# Fitting a helical minibinder to dihydroneopterin aldolase

This site on Sutterella dihydroneopterin aldolase poses a problem of mixed chemistry. Nonpolar phenylalanines, leucines and prolines lie among serines and charged side chains, many of them on loops. A binder has to cover the greasy patches while leaving the polar groups with partners or access to water.

Target sequence: MSTLPSPESLRFSCRRIFLKNLRLTCRIGAYETERSASQSVVFNADIWVRFSASSSQRDALEDVLNYDLAVEIFREESSRGHIDLQETLVDRIAERLSNLPGVELIRISSEKTEAYDDADAIGVEVWRSGSPLLT

Starting binder, 70 residues: SAEERMKLYPPEQLLRMIRQDIAVLENAIKNMTKEIENGAEGESRSDLEFMRAKHTRYLAFLRKLERKLQ

Predicted structure:
């Protein structure tokens, strides 16, 4: 089992940045009925970023992680062609987020909200450590 | 690669980024060490030791890079 940093241990070096309930329209699913239509997917994420890459010391936008860049990664990966598995989509997003500067830990979840009439959602969650070098 | 990414920034900006990261890591390692010395045990201690080791390795890399760029 690979070792991931714990969020608690990151409190000394990182700020948690979060994305709550980003709703996107995706072509996703392995069933034939899903291949002909888009459906709503809701994303949630936590990103732990070292203070050096997300500093408020000068009250300057260039000193913090560009939130727009993180959100655009979700939008770009969700708008590619059809994807069969939520796992594939989430893994692609996690890989790209893990390469952003200063990222130490990521939690990402996705939820298909239209898959079942008698359930609010079905989804997946992945955790990923950040890259060890400057990114 | 780290060397390819370093070429994306003016040298003055890159050195500033490295020095900021060094300062953050030094402070974090100091505070993790203090918490371990103050009696952290079990899983909490293990998590702190893991993260401190990771930060220590990265700090060594950054100090080497800083010397190269000065």
């Amino acid at each position: 089992m690979s070792t991931l940093p714990s969020p608690e241990s990151l409190r000394f070096s990182c700020r948690r940045i979060f994305l709550k309930n980003l709703r996107l329209t995706c072509r996703i699913g392995a069933y034939e009925t899903e291949r002909s239509a888009s459906q709503s997917v809701v994303f949630n994420a936590d990103i732990w970023v070292r203070f050096s890459a997300s500093s408020s010391q000068r009250d300057a936008l260039e000193d913090v992680l560009n939130y727009d860049l993180a959100v655009e990664i979700f939008r770009e990966e969700s708008s590619r062609g059809h994807i069969d598995l939520q796992e594939t989509l989430v893994d692609r997003i996690a890989e790209r987020l893990s390469n952003l500067p200063g990222v130490e830990l990521i939690r990402i979840s996705s939820e298909k909200t239209e898959a079942y009439d008698d359930a609010d959602a079905i989804g997946v969650e992945v955790w990923r450590s950040g890259s060890p070098l400057l990114t | 690669s780290a060397e390819e990414r370093m070429k994306l920034y003016p040298p003055e900006q890159l050195l500033r980024m490295i020095r900021q990261d060094i300062a953050v890591l030094e402070n974090a390692i100091k505070n993790m060490t203090k918490e371990i010395e103050n009696g952290a045990e079990g899983e909490s201690r293990s998590d702190l030791e893991f993260m401190r080791a990771k930060h220590t390795r990265y700090l060594a890399f950054l100090r080497k890079l800083e010397r190269k760029l000065q």

Every structure and binding outcome here is computed, and none comes from an experiment. All mutations are in the binder, and each mutant is built on and compared with the running best, initially the starting design.

## Val24Ile

What does an extra carbon at this helix 2 position do?

Prediction: The modelled interaction gets much weaker. Val24 nestles against target Ser13, Phe51 and Ser52, whereas the mutant cannot be placed reliably. The space may be too tight for isoleucine.

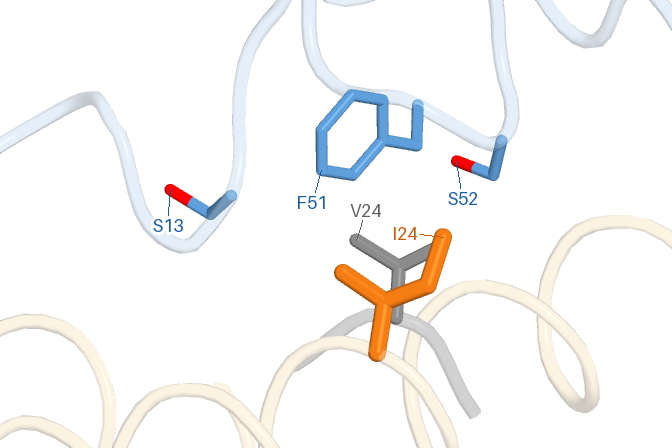
Val24Ile, with the old side chain gray, the new one orange, and target Ser13, Phe51 and Ser52 blue. Dashes in these pictures mark polar contacts in a single prediction; some don't hold up in repeat predictions, and the text doesn't count them.

## Met32Val

Can valine stand in for this helix 2 methionine?

Prediction: The modelled interaction weakens sharply. Met32 rests on target Phe12, and with valine the docking becomes uncertain. A short, branched side chain probably cannot reach the ring.

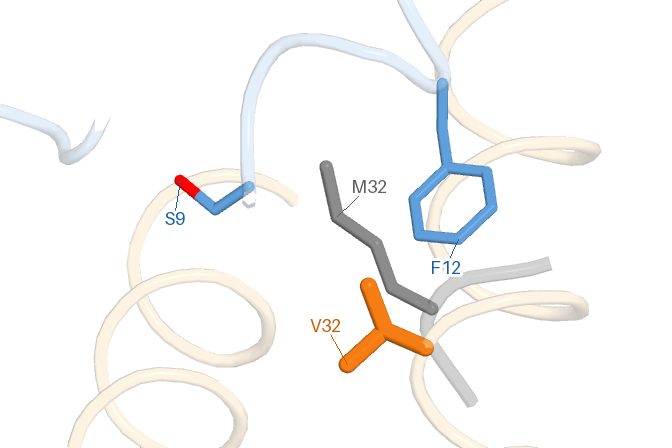
Met32Val beside target Ser9 and Phe12.

## Asp21Glu

What follows from lengthening this helix 2 acid?

Prediction: The modelled interaction gets weaker. Asp21 forms a salt bridge with target Arg50 and a hydrogen bond with target Ser52. Glutamate keeps the charge but yields no dependable complex, suggesting that reach matters too.

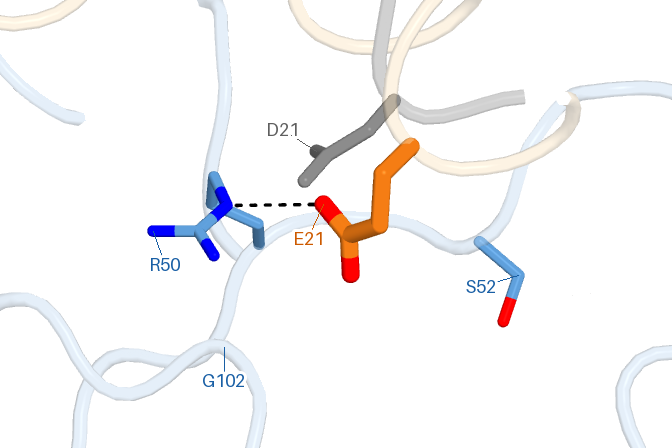
Asp21Glu near target Arg50 and Ser52.

## Asp47Thr + His55Tyr

How does this helix 3 pair fare?

Prediction: It weakens the modelled interaction. Asp47 and His55 hydrogen-bond to target Ser6 and Ser13, respectively. The mutant's placement is uncertain, and this comparison cannot assign the loss to either mutation.

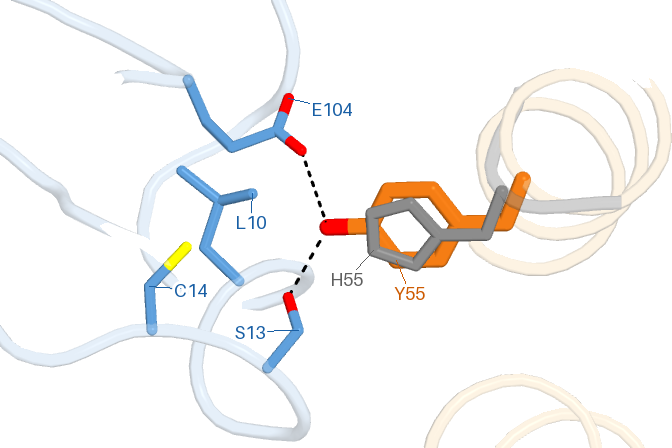
His55Tyr with target Leu10, Ser13 and Glu104.

## Phe50Tyr

Does adding a hydroxyl to this helix 3 ring matter?

Prediction: The modelled interaction becomes far weaker. Binder Phe50 lies against target Thr3 and Pro5, while the tyrosine version finds no convincing fit. Burying a polar hydroxyl there may be costly.

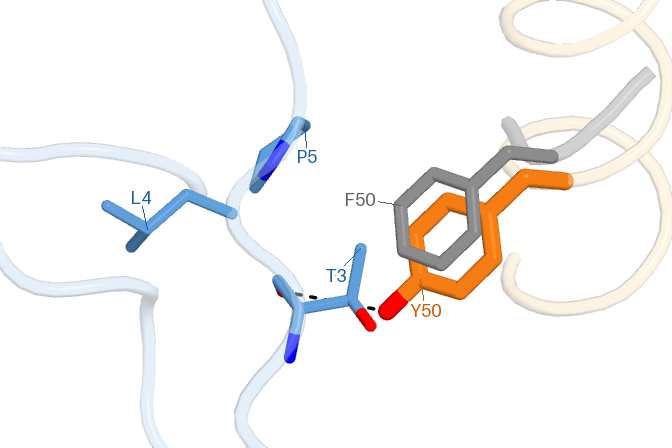
Phe50Tyr beside target Thr3, Leu4 and Pro5.

## Gln20Ala

What happens when this helix 2 glutamine shrinks?

Prediction: The modelled interaction gets stronger, and this mutant becomes the running best. Gln20 leans on target Ser52, which alanine only grazes. Reduced contact does not explain the gain, though alanine's preference for helices might.

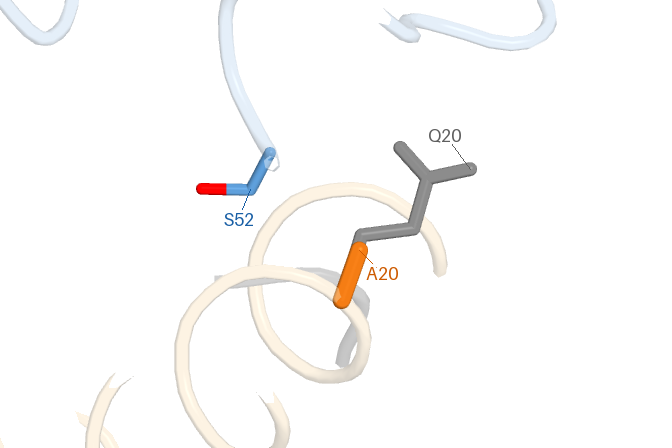
Gln20Ala next to target Ser52.

## Ala2Lys

How is a lysine received at the start of helix 1?

Prediction: A much weaker modelled interaction results. Ala2 touches target Leu134 in the running best, but the mutant has no reliable docking. A long, charged side chain may suit that nonpolar neighbour poorly.

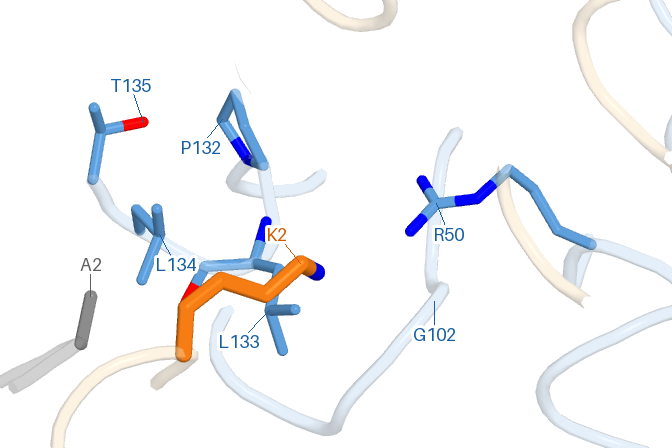
Ala2Lys laid onto the earlier design's pose, near target Leu133, Leu134 and Thr135.

## Ile18Ala

What does trimming this helix 2 isoleucine do?

Prediction: It strengthens the modelled interaction and is carried forward. Neither residue steadily touches the target, so the effect is probably indirect. Binder Leu14 now meets target Leu134, and binder Tyr58 hydrogen-bonds to that residue's backbone. Meanwhile, binder Asp21 and Phe61 lose their packing against target Ser52 and Leu134, respectively.

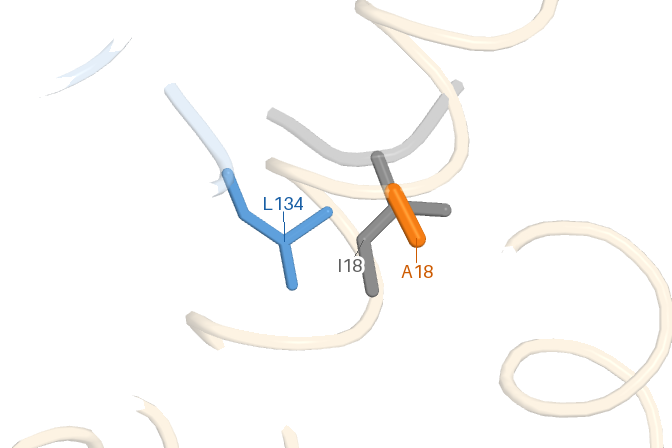
Ile18Ala shown with target Leu134.

## Leu14Val + Asp21Ser

What comes of shortening both side chains in helix 2?

Prediction: The modelled interaction is far weaker, with no trustworthy arrangement. In the running best, Leu14 contacts target Leu134 and Asp21 engages target Arg50 and Ser52. Serine cannot form the salt bridge, but either mutation could contribute.

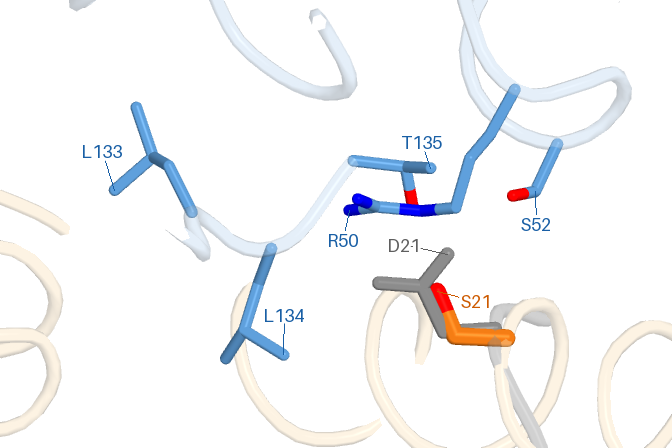
Asp21Ser overlaid on the earlier design's pose, near target Arg50 and Ser52.

## Ala28Phe + Asp47Gly

How does a ring on helix 2 combine with a glycine in helix 3?

Prediction: Together they greatly weaken the modelled interaction and leave the docking unresolved. Ala28 sits against target Phe12 and Ser13, where a ring may crowd. Glycine also lacks the side chain that bonds to target Ser6, so the effects cannot be separated.

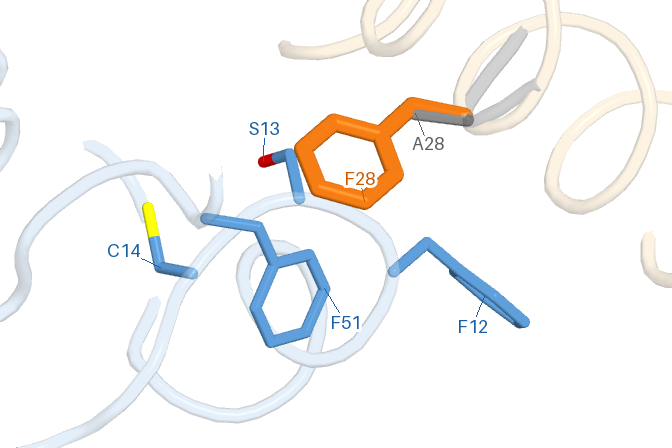
Ala28Phe laid onto the earlier design's pose, beside target Phe12, Ser13 and Phe51.

## Asp47His

Can histidine replace this helix 3 aspartate?

Prediction: The modelled interaction gets much weaker. Asp47 hydrogen-bonds to target Ser6, and the mutant settles into no clear position. A compact carboxylate may fit this serine better than a ring does.

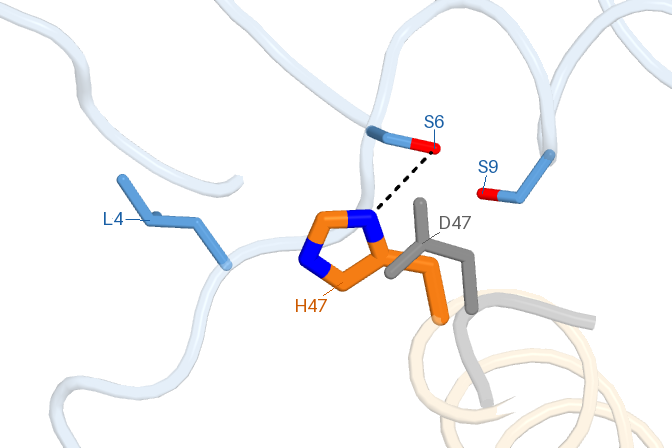
Asp47His near target Leu4, Ser6 and Ser9.

## Asp21Tyr

What if this helix 2 acid becomes aromatic?

Prediction: The modelled interaction weakens greatly, and the binder's placement is doubtful. Tyrosine lacks the charge that pairs with target Arg50 and is probably too bulky to preserve the hydrogen bond to target Ser52.

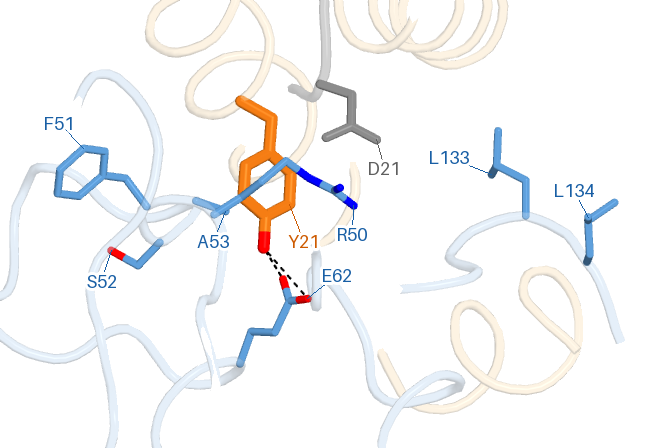
Asp21Tyr among target Arg50, Phe51 and Ser52.

## Leu48Val

How does a smaller nonpolar residue fare here in helix 3?

Prediction: The modelled interaction is essentially unchanged, so the running best keeps leucine. Leu48 presses on target Phe12, whereas valine just brushes target Ser9 and Phe12. Contacts elsewhere are both gained and lost, notably around target Leu134, and may balance out.

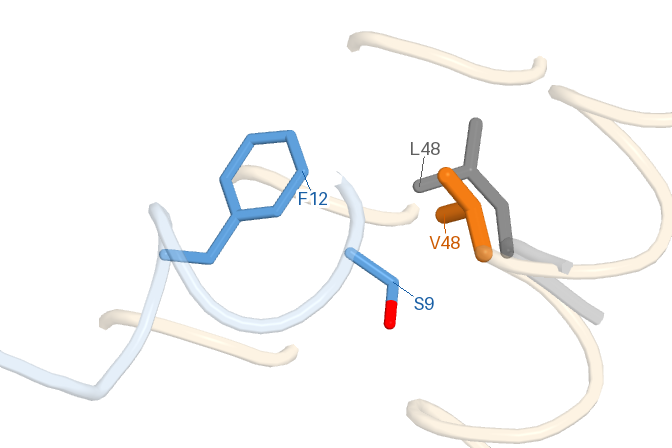
Leu48Val beside target Ser9 and Phe12.

## Val24Tyr

What does tyrosine do in place of this helix 2 valine?

Prediction: It makes the modelled interaction far weaker. Valine's fit against target Ser13, Phe51 and Ser52 gives way to an uncertain complex. As with isoleucine, lack of room is a plausible cause.

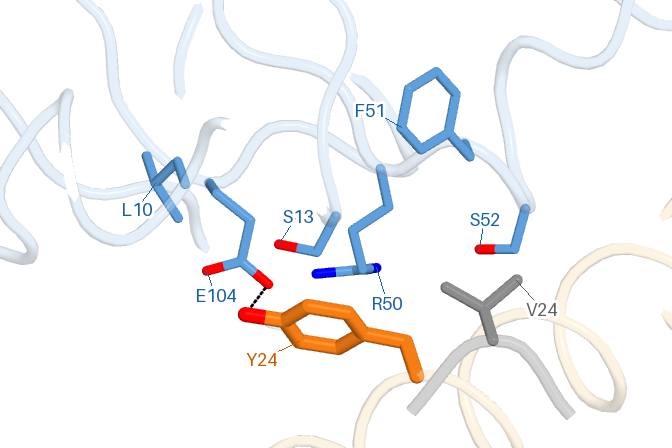
Val24Tyr with target Ser13, Phe51 and Ser52.

## Ala28Leu

What is the effect of more nonpolar bulk at this helix 2 position?

Prediction: The modelled interaction becomes much weaker, without a credible docking. Alanine's methyl lies against target Phe12 and Ser13, apparently too snugly to admit leucine. That reading also fits the earlier phenylalanine mutant.

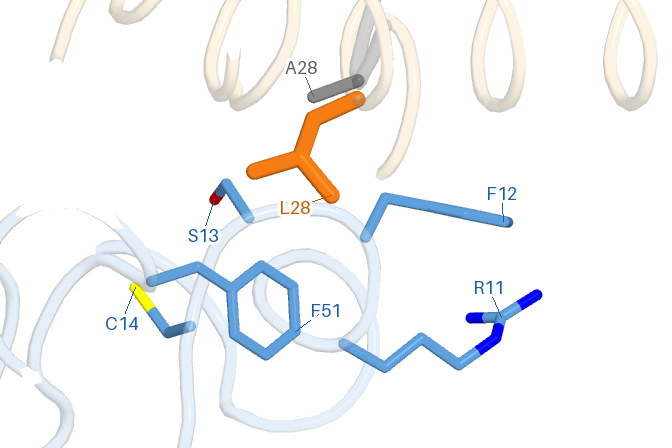
Ala28Leu overlaid on the earlier design's pose, near target Phe12, Ser13 and Phe51.

## Ala18Ile + Asp47Gln

What happens when isoleucine returns to helix 2 and glutamine enters helix 3?

Prediction: The modelled interaction gets weaker. Gln47 keeps the hydrogen bond to target Ser6 and adds bonds to its backbone and to target Ser9. Ile18 makes no lasting target contact, binder Leu14 leaves target Leu134, and binder Arg16 approaches the like-charged target Arg58. Undoing the helpful Ile18Ala may account for the loss, but glutamine's own effect is not isolated.

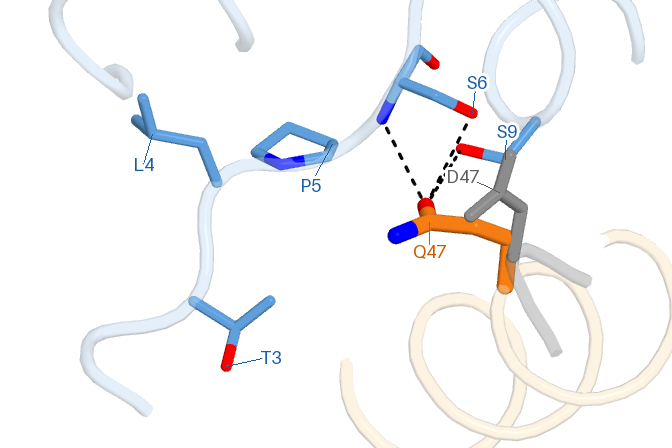
Asp47Gln near target Pro5, Ser6 and Ser9.

## Tyr58Glu

What follows when this helix 3 ring becomes an acid?

Prediction: The modelled interaction grows stronger, and Glu58 joins the running best. Tyr58 lies against target Arg50 and Pro132 and bonds to the backbone of target Leu134. Glutamate instead forms a salt bridge with target Arg50 and a hydrogen bond with target Thr135, which plausibly outweigh its closeness to the negative target Glu104. Binder Arg5 also gains a hydrogen bond to the backbone of target Pro132.

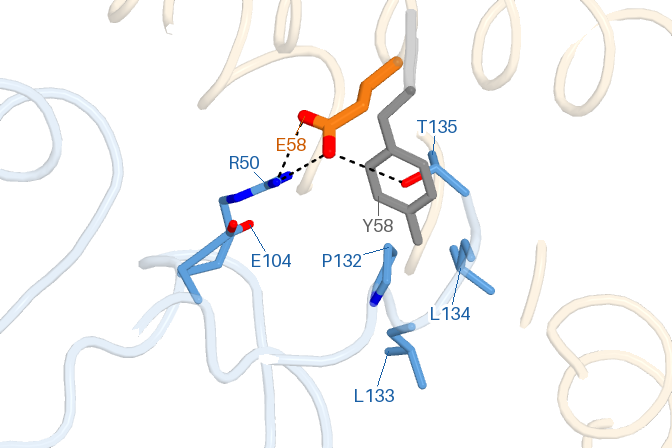
Tyr58Glu among target Arg50, Glu104, Pro132 and Thr135.

## Asp21Asn

Can a similarly sized amide replace this helix 2 acid?

Prediction: The modelled interaction weakens. Asn21 hydrogen-bonds to target Arg50 and Ser52, but aspartate's salt bridge is gone. With shape nearly preserved, the missing charge is the likely cause.

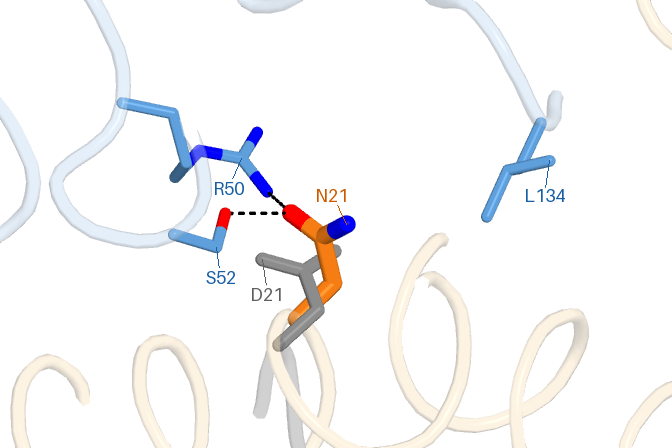
Asp21Asn beside target Arg50, Ser52 and Leu134.

## His55Tyr + Phe61Ala

What results from enlarging one helix 3 ring and removing another?

Prediction: The modelled interaction gets stronger, and both mutations are kept. Tyr55 retains histidine's hydrogen bond to target Ser13 and adds one to target Glu104, while Ala61 still touches target Thr135. Binder Leu65 gains contact with target Leu134, although binder Leu48 and Met51 lose target Phe12 and Leu10, respectively. His55Tyr also appears in an earlier losing pair, and neither mutation can be credited alone.

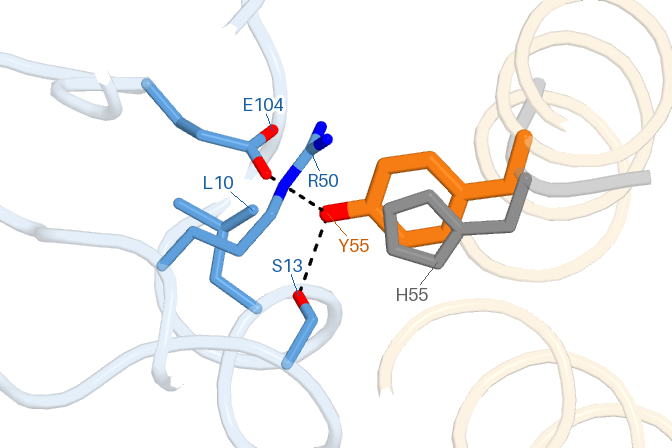
His55Tyr with target Ser13, Arg50 and Glu104.

## What this target wants from a binder

The overall best carries Ile18Ala + Gln20Ala + His55Tyr + Tyr58Glu + Phe61Ala. Its modelled interaction is far stronger than the starting design's, and its interface is predicted with confidence.

Final sequence: SAEERMKLYPPEQLLRMARADIAVLENAIKNMTKEIENGAEGESRSDLEFMRAKYTRELAALRKLERKLQ

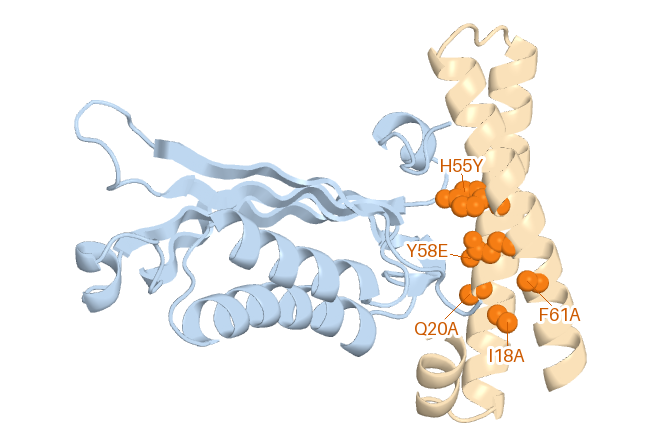
The final complex, with the target pale blue, the binder pale orange, and side chains that differ from the start as orange spheres.

The predictions favor acids facing target Arg50: a short aspartate at binder position 21 and a glutamate at 58. They also favor keeping binder Asp47 beside target Ser6. Binder Glu35 and Lys54 pair with target Arg11 and Glu104, respectively, although no mutant tests them.

For nonpolar packing, the models prefer the binder's compact Val24 and Ala28, its long Met32 against target Phe12, and its Phe50 near target Thr3. Alanine suits binder positions 18 and 20, Tyr55 and Ala61 are favored as a pair, and position 48 tolerates valine.

The predictions argue against extra bulk at binder positions 24 and 28, valine at 32, histidine at 47, a hydroxyl on the ring at 50, lysine at 2, and changing either the length or the charge of Asp21.